Substitutions in a nanobody designed against a bacterial GIY-YIG domain-containing protein

The target was a bacterial GIY-YIG domain-containing protein, or possibly one domain of it.

Target sequence: MTYYVYIIQSQKNESYYIGTTRNLSDRIERHNQGRSKFTKAKRPWKLVYSKEYPDRSSAMKREYAIKRRKSKDYISKLIEEFSSG

Starting nanobody, numbered sequentially along the chain: QLQLVESGGGLVQAGGSMRLSCAASGSISRHRMGWHRQAPGKQRELVAAILLDVTDYDDSVKGRFTISRDNTKNTVYLQMNSLKVEDTAVYYCARAYYRSGKEHAYWGQGTQVTVSS

Structure prediction before any mutation:
Amino acid sequence: MTYYVYIIQSQKNESYYIGTTRNLSDRIERHNQGRSKFTKAKRPWKLVYSKEYPDRSSAMKREYAIKRRKSKDYISKLIEEFSSG
Amino acid sequence: QLQLVESGGGLVQAGGSMRLSCAASGSISRHRMGWHRQAPGKQRELVAAILLDVTDYDDSVKGRFTISRDNTKNTVYLQMNSLKVEDTAVYYCARAYYRSGKEHAYWGQGTQVTVSS
């Protein structure tokens, strides 16, 4: 069963939000509809990074690892590498 | 160098439909692809964008326009239904890339869409 780790960028102030989901389009639509408390104030959001994982545990470990870095430079590098292919 | 070539524009009556195509000289599968438009005297604005299965639309076109892609043909489409005179513009295809957290784009040359009443 495929899980996605994703990064969205606020078009209002360029801040990032990292999450996991089984359905990218549904989850990001929910963010942009204001149905998520943590993201509604900085709408609209755009998808800038995604990576597939075979299970929820590996996806959640990766999400946590990205968040723990607390580094915009690290996130910018991930996005740059993803969009360079 | 990446090239983006738009086609499918022209003259159409209000209420009509039109499909734009954007052929890329390279892969688009991991890139945010977009359609932007610029009406006379106005700034270029995002119309629709797609990355993987995630789509974004400007509120003025929701329900009328559909962006899609065919990764095997490196082509992005914009299906435009229920066209209005205010949709008249030059439509540009874009492929986004990111540098230092900032979005940049490669642009096509544009295709004119003219909607007459």

All structures and changes in binding described here came from prediction, and none was measured.

The first candidate combined His31Thr in the nanobody's CDR1 loop with Leu51Phe in CDR2, and the predicted effect was strongly negative. His31 had rested against target Ser83 and hydrogen bonded to its backbone, while Leu51 had covered a hydrophobic patch formed by target Leu47, Val48 and Phe82. The variant could not be placed reliably on the target. Threonine may have been too short, or the phenyl ring too bulky, but the two effects could not be separated.

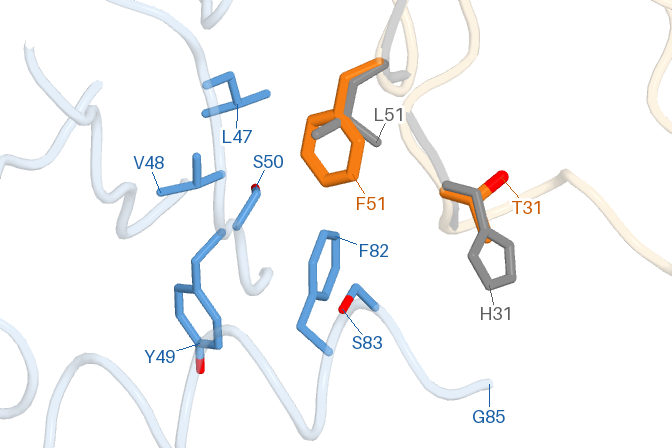
His31Thr and Leu51Phe, overlaid on the earlier pose near target Leu47, Val48, Phe82 and Ser83, with old side chains in gray, new ones in orange and target residues in blue. Dashes in these pictures mark polar contacts in a single prediction; the text follows the consensus of the predictions, so the two can differ.

Tyr98Arg, in CDR3, brought a large predicted loss. The tyrosine had lain against target Val48 and Ile79, spanning a strand and a helix, and its backbone had hydrogen bonded to target Ser83. No dependable complex emerged with arginine, whose flexible, charged side chain was probably a poor replacement for an aromatic ring between two nonpolar residues.

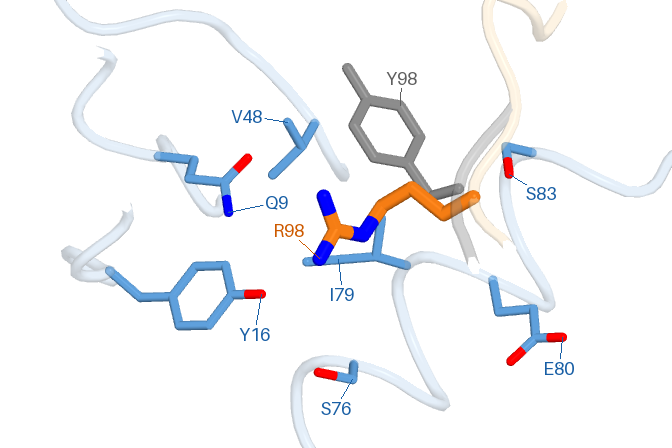
Tyr98Arg, superimposed on the earlier pose beside target Val48, Ile79 and Ser83.

Ser29Pro, in CDR1, left predicted affinity essentially unchanged, and the starting nanobody remained the best design so far. Neither residue made a lasting contact with the target. The loop apparently tolerated the backbone restriction imposed by proline without benefiting from it.

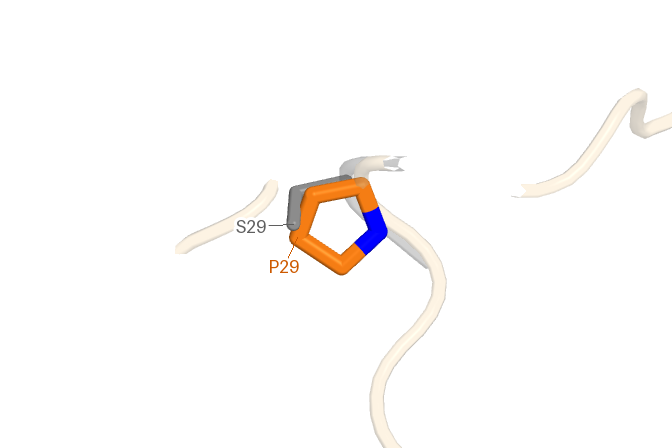
Ser29Pro, with no target residue near enough to be drawn.

When Arg32Thr in CDR1 was paired with Asp56Leu in CDR2, predicted affinity fell steeply. The binder's Arg32 had leaned on target Lys46, whereas Asp56 had only grazed target Asn32, Trp45 and Lys46. The new contacts were unknown because the binding mode became uncertain. Threonine may have lacked the reach to lie along the lysine, and removing an acidic group near that positive charge could also have contributed.

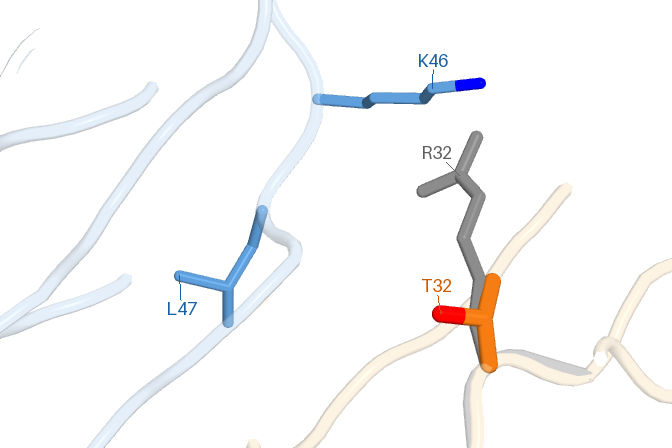
Arg32Thr, laid over the earlier pose with target Lys46 and Leu47.

The predicted effect of Ser100Leu, in CDR3, was neutral, and it was not retained. Serine had made marginal contact with target Ser76 and Glu80, and leucine merely brushed Glu80. The larger hydrophobic side chain seemed to find nothing to bury itself against on this polar part of the helix.

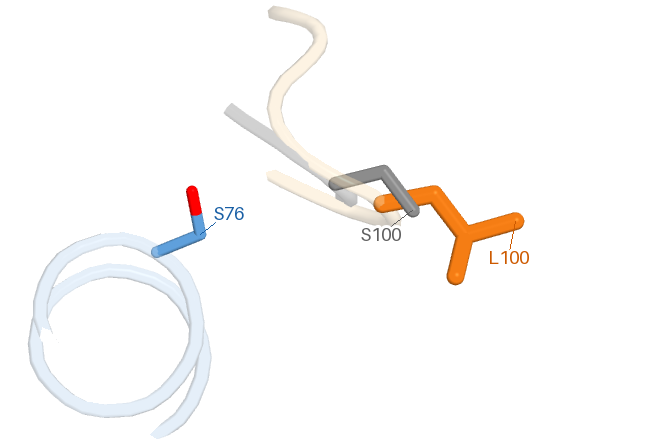
Ser100Leu beside target Ser76.

A candidate carrying Arg99Lys and Glu103Tyr, both in CDR3, showed a large predicted loss. Arg99 had scarcely reached target Glu80, but Glu103 had formed a salt bridge with target Lys46. The variant had no well-defined position on the target. Since lysine preserved the charge at position 99 and tyrosine removed it at 103, loss of the salt bridge was the likelier cause, although neither substitution was tested alone.

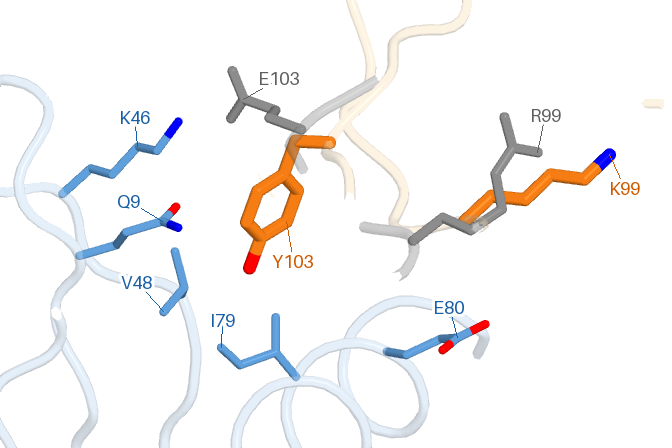
Arg99Lys and Glu103Tyr, overlaid on the earlier pose near target Lys46 and Glu80.

Arg32Thr was next combined with Lys102Thr in CDR3, with a strongly negative predicted effect. Arg32 had contacted target Lys46, and Lys102 had made a salt bridge with target Glu14. A short, neutral threonine could plausibly reproduce neither interaction, but the modelled complex was too uncertain to show what remained.

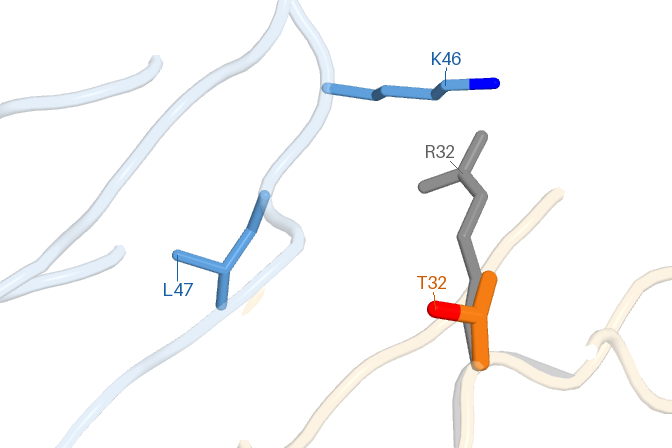
Arg32Thr, placed on the earlier pose next to target Lys46 and Leu47.

Ser29Asp produced no appreciable predicted change. Like serine and proline, aspartate at this CDR1 position had no persistent partner on the target. That three such different residues performed alike suggested that the side chain lay outside the interface.

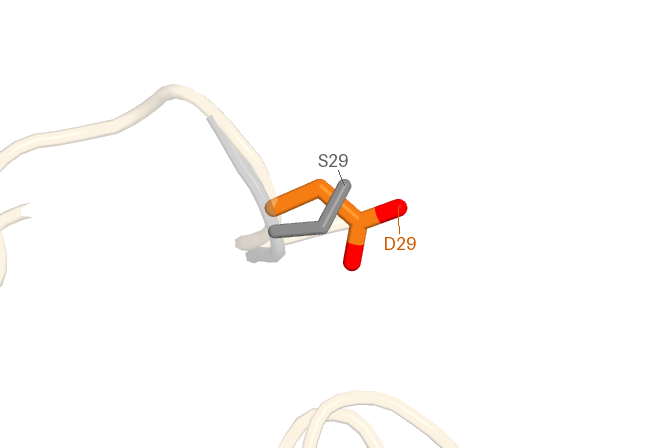
Ser29Asp, with no target residue within drawing distance.

With Val54Ile, in CDR2, predicted affinity fell. Valine had nestled among target Leu24, Ser25, Ile28 and Leu47, where a helix met a strand. Isoleucine lost the contact with Ile28 while keeping the others. Both residues are hydrophobic and branched at the beta carbon, so the loss probably reflected shape, with the extra carbon preventing the side chain from seating as deeply.

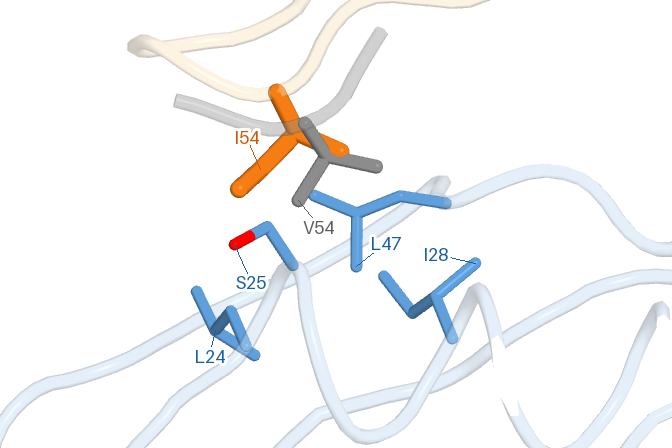
Val54Ile among target Leu24, Ser25, Ile28 and Leu47.

Arg32Thr together with Gly101Ala in CDR3 gave a large predicted loss. Arg32 had lain against target Lys46, and the backbone of Gly101 had hydrogen bonded to target Gln9; no trustworthy arrangement was found for the variant. Glycine permits backbone angles that alanine disfavors, so the loop may have been distorted. Arg32Thr had now fared badly with three different partners, which cast suspicion on it without isolating its effect.

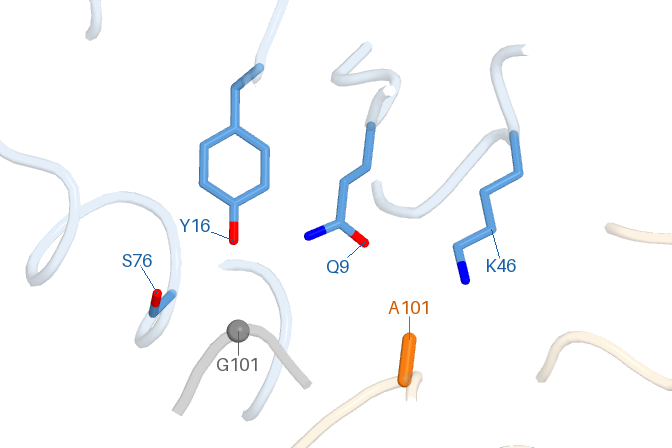
Gly101Ala, superimposed on the earlier pose with target Gln9, Tyr16, Lys46 and Ser76.

Predicted affinity also fell sharply for Tyr98Pro with Gly101Ala. The original CDR3 residues had supplied backbone hydrogen bonds to target Ser83 and Gln9, respectively, and the tyrosine had covered target Val48 and Ile79. The variant's placement was unresolved. Proline lacks both the aromatic ring and a backbone amide hydrogen, and either substitution could have altered the shape of the loop.

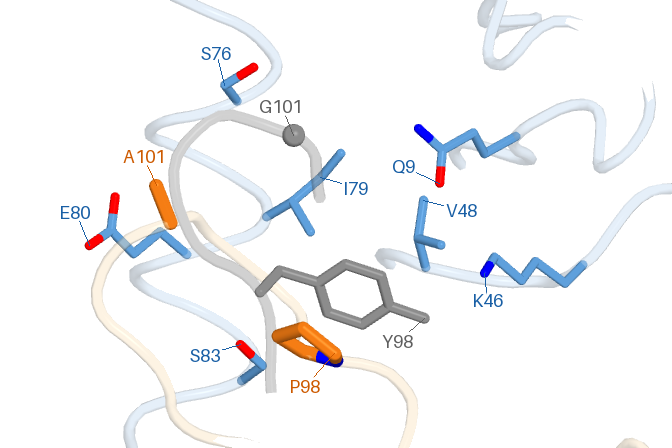
Tyr98Pro and Gly101Ala, laid over the earlier pose near target Gln9, Val48, Ile79 and Ser83.

Asp53Gly, in CDR2, was predicted to be roughly neutral. Aspartate had only skimmed target Leu24 and Ser25. Glycine formed a backbone hydrogen bond to Ser25, and the neighboring binder residue Leu52 settled against target Leu47. These new contacts brought no net advantage, perhaps because the loop became more flexible, and aspartate was kept.

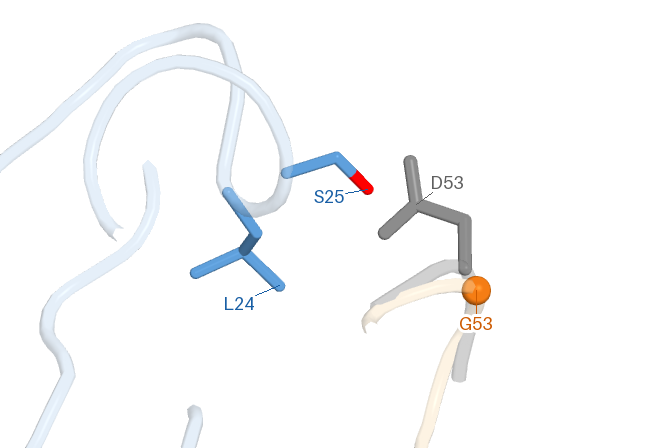
Asp53Gly beside target Leu24 and Ser25.

At the adjacent position, Leu52Glu had a strongly negative predicted effect. Leucine had made only light contact with target Leu24, Leu47 and Ser50, yet with glutamate the binder could no longer be positioned with confidence. Those slight contacts hardly explained so large a loss. More probably, a carboxylate was costly to strip of water beside two target leucines.

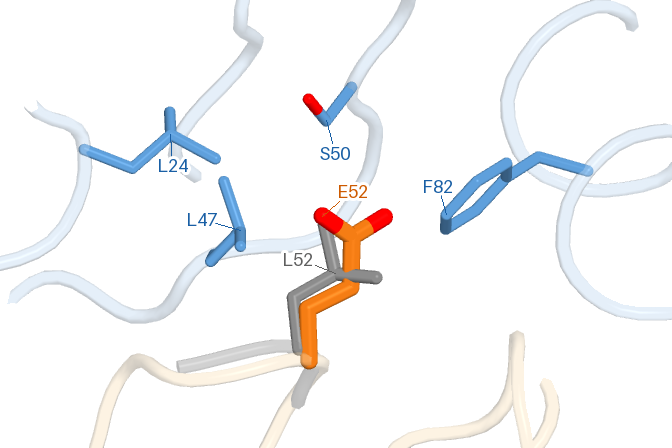
Leu52Glu, overlaid on the earlier pose with target Leu24, Leu47, Ser50 and Phe82.

His31Tyr with Leu51Met produced a large predicted gain, and this candidate became the best design so far. In CDR1, Tyr31 gave up the histidine's hydrogen bond to the backbone of target Ser83, but still rested on that residue and extended to target Gly85. In CDR2, Met51 preserved the leucine's contacts with target Leu47, Val48 and Phe82 and added Tyr49. Elsewhere in the binder, Leu52 closed against target Leu24, Arg95 hydrogen bonded to the backbone of target Ser83, and Tyr97 came to lie against the same serine.

The broader tyrosine ring may have covered the end of the target chain more fully, and unbranched, flexible methionine may have followed the hydrophobic surface better than leucine or phenylalanine. Because the substitutions arrived together, the gain could not be assigned to either. Both were carried forward.

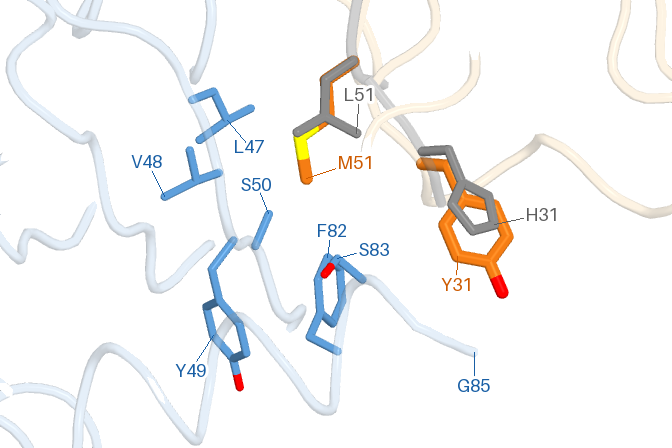
His31Tyr and Leu51Met with target Leu47, Val48, Tyr49, Phe82, Ser83 and Gly85.

On this new background, Tyr98Trp with Lys102Thr caused a large predicted loss. Tyr98 had been touching target Lys46, Val48 and Ile79, with its backbone bonded to Ser83, while Lys102 had lain along target Glu14 in a salt bridge. No reliable binding mode remained. Tryptophan may have been too large for the tyrosine's site, although removal of the lysine's charge could equally have been responsible.

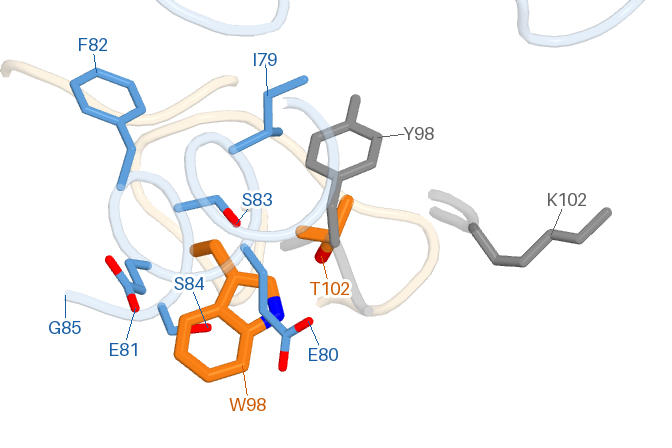
Tyr98Trp and Lys102Thr, placed on the earlier pose with target residues Ile79 through Gly85.

For Arg30Leu in CDR1 with Ser100Thr in CDR3, the predicted effect was again strongly negative. In the best design so far, Arg30 lay against target Phe82 and hydrogen bonded to its backbone, and the backbone of Ser100 bonded to target Glu80. The variant's contacts could not be established. Leucine has no side-chain hydrogen bond donor, and position 100 had earlier tolerated a substitution, so Arg30Leu seemed the more likely cause. That tolerance, however, had been seen before the bond to Glu80 appeared.

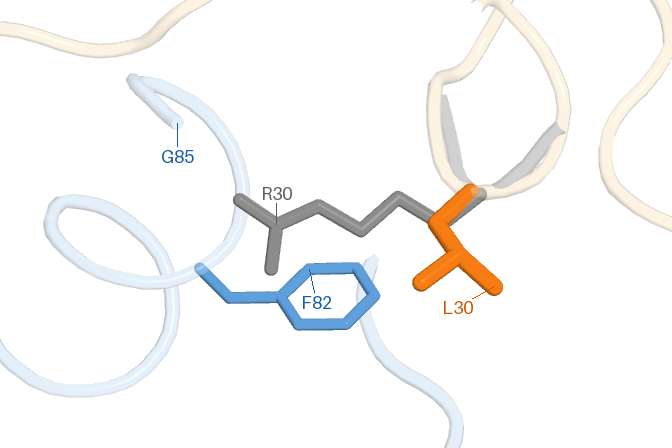
Arg30Leu, superimposed on the earlier pose near target Phe82 and Gly85.

Predicted affinity rose with Leu52Val, which joined Tyr31 and Met51 in the best design so far. Both leucine and valine rested against target Leu24, so the contacts alone did not explain the gain. A compact, beta-branched residue may have fitted more easily or steadied CDR2. Taken with the glutamate result, this suggested a preference for a small nonpolar side chain here.

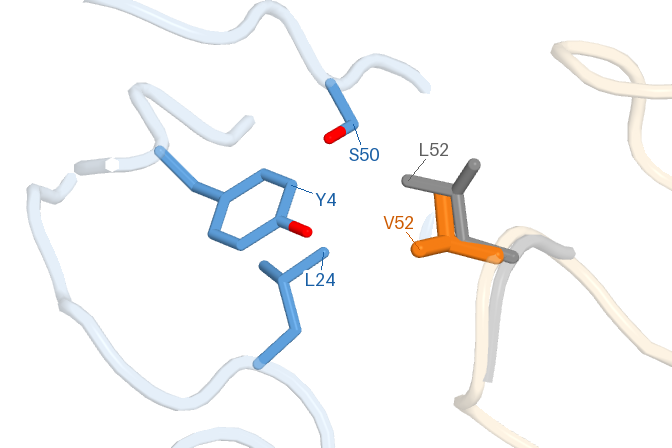
Leu52Val beside target Tyr4, Leu24 and Ser50.

Combining Arg30Gln with Arg99Tyr led to a large predicted loss. Arg30 had contacted target Phe82, and Arg99, peripheral in the starting design, by now lay against target Glu80 and formed a salt bridge with it. The variant yielded no convincing complex. Tyrosine could not preserve that charge pair, and glutamine offered a shorter surface to the phenyl ring; either may have mattered.

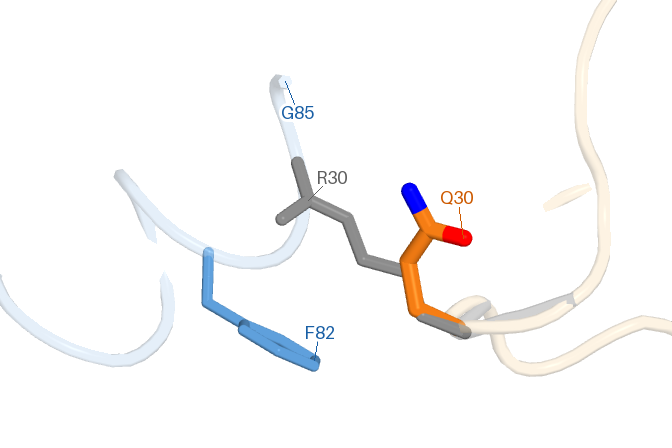
Arg30Gln, laid over the earlier pose beside target Phe82 and Gly85.

With Tyr31Leu and Asp53His, predicted affinity fell steeply. Leu31 barely reached target Ser83 and lost the tyrosine's contact with Gly85. Asp53 had by this stage been hydrogen bonding to both the backbone and side chain of target Ser25; histidine kept only the side-chain bond and leaned on target Leu24. Binder Val54 also lost contact with target Ser25, as did binder Tyr97 with target Ser83. The interface thus appeared to loosen around both substitutions, and neither was retained.

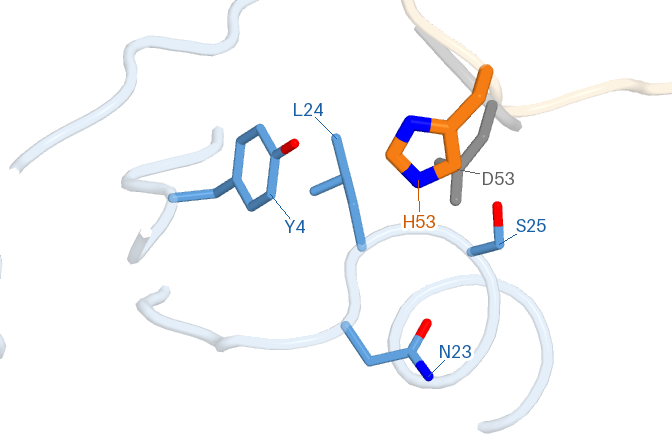
Asp53His with target Tyr4, Asn23, Leu24 and Ser25.

The best design overall carried His31Tyr, Leu51Met and Leu52Val. It showed a large predicted gain over the starting nanobody, and its interface was modelled with confidence.

Final sequence: QLQLVESGGGLVQAGGSMRLSCAASGSISRYRMGWHRQAPGKQRELVAAIMVDVTDYDDSVKGRFTISRDNTKNTVYLQMNSLKVEDTAVYYCARAYYRSGKEHAYWGQGTQVTVSS

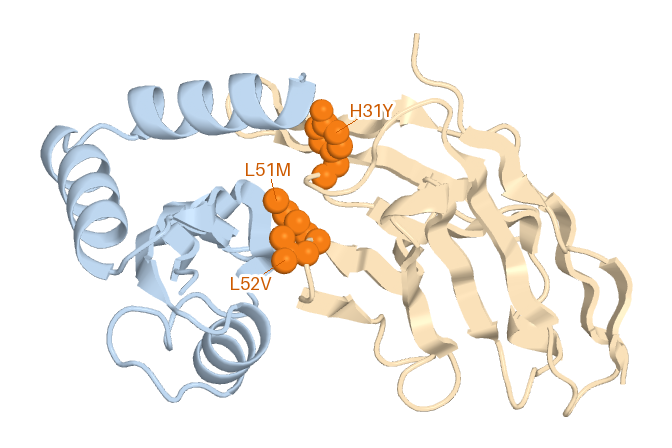
The whole final complex, with the target in pale blue, the binder in pale orange and side chains that differ from the start as orange spheres.

Taken together, the predictions favored a binder with closely fitted hydrophobic side chains in CDR2: flexible Met51 over target Leu47, Val48, Tyr49 and Phe82, compact Val52 against target Leu24, and Val54 reaching target Ile28. They favored tyrosine at 98 across target Val48 and Ile79 and, in combination with Met51, tyrosine at 31 over target Ser83 and Gly85. Around these, the preferred design paired its Arg99, Lys102 and Glu103 with target Glu80, Glu14 and Lys46, respectively. It also kept long arginines at 30 and 32, aspartate at 53 and glycine at 101, although support for these surrounding residues came only from modelled contacts and paired substitutions. The clearest changes to avoid were arginine at 98, glutamate at 52 and the extra bulk of isoleucine at 54, while the single substitutions at 29 and 100 offered no predicted benefit.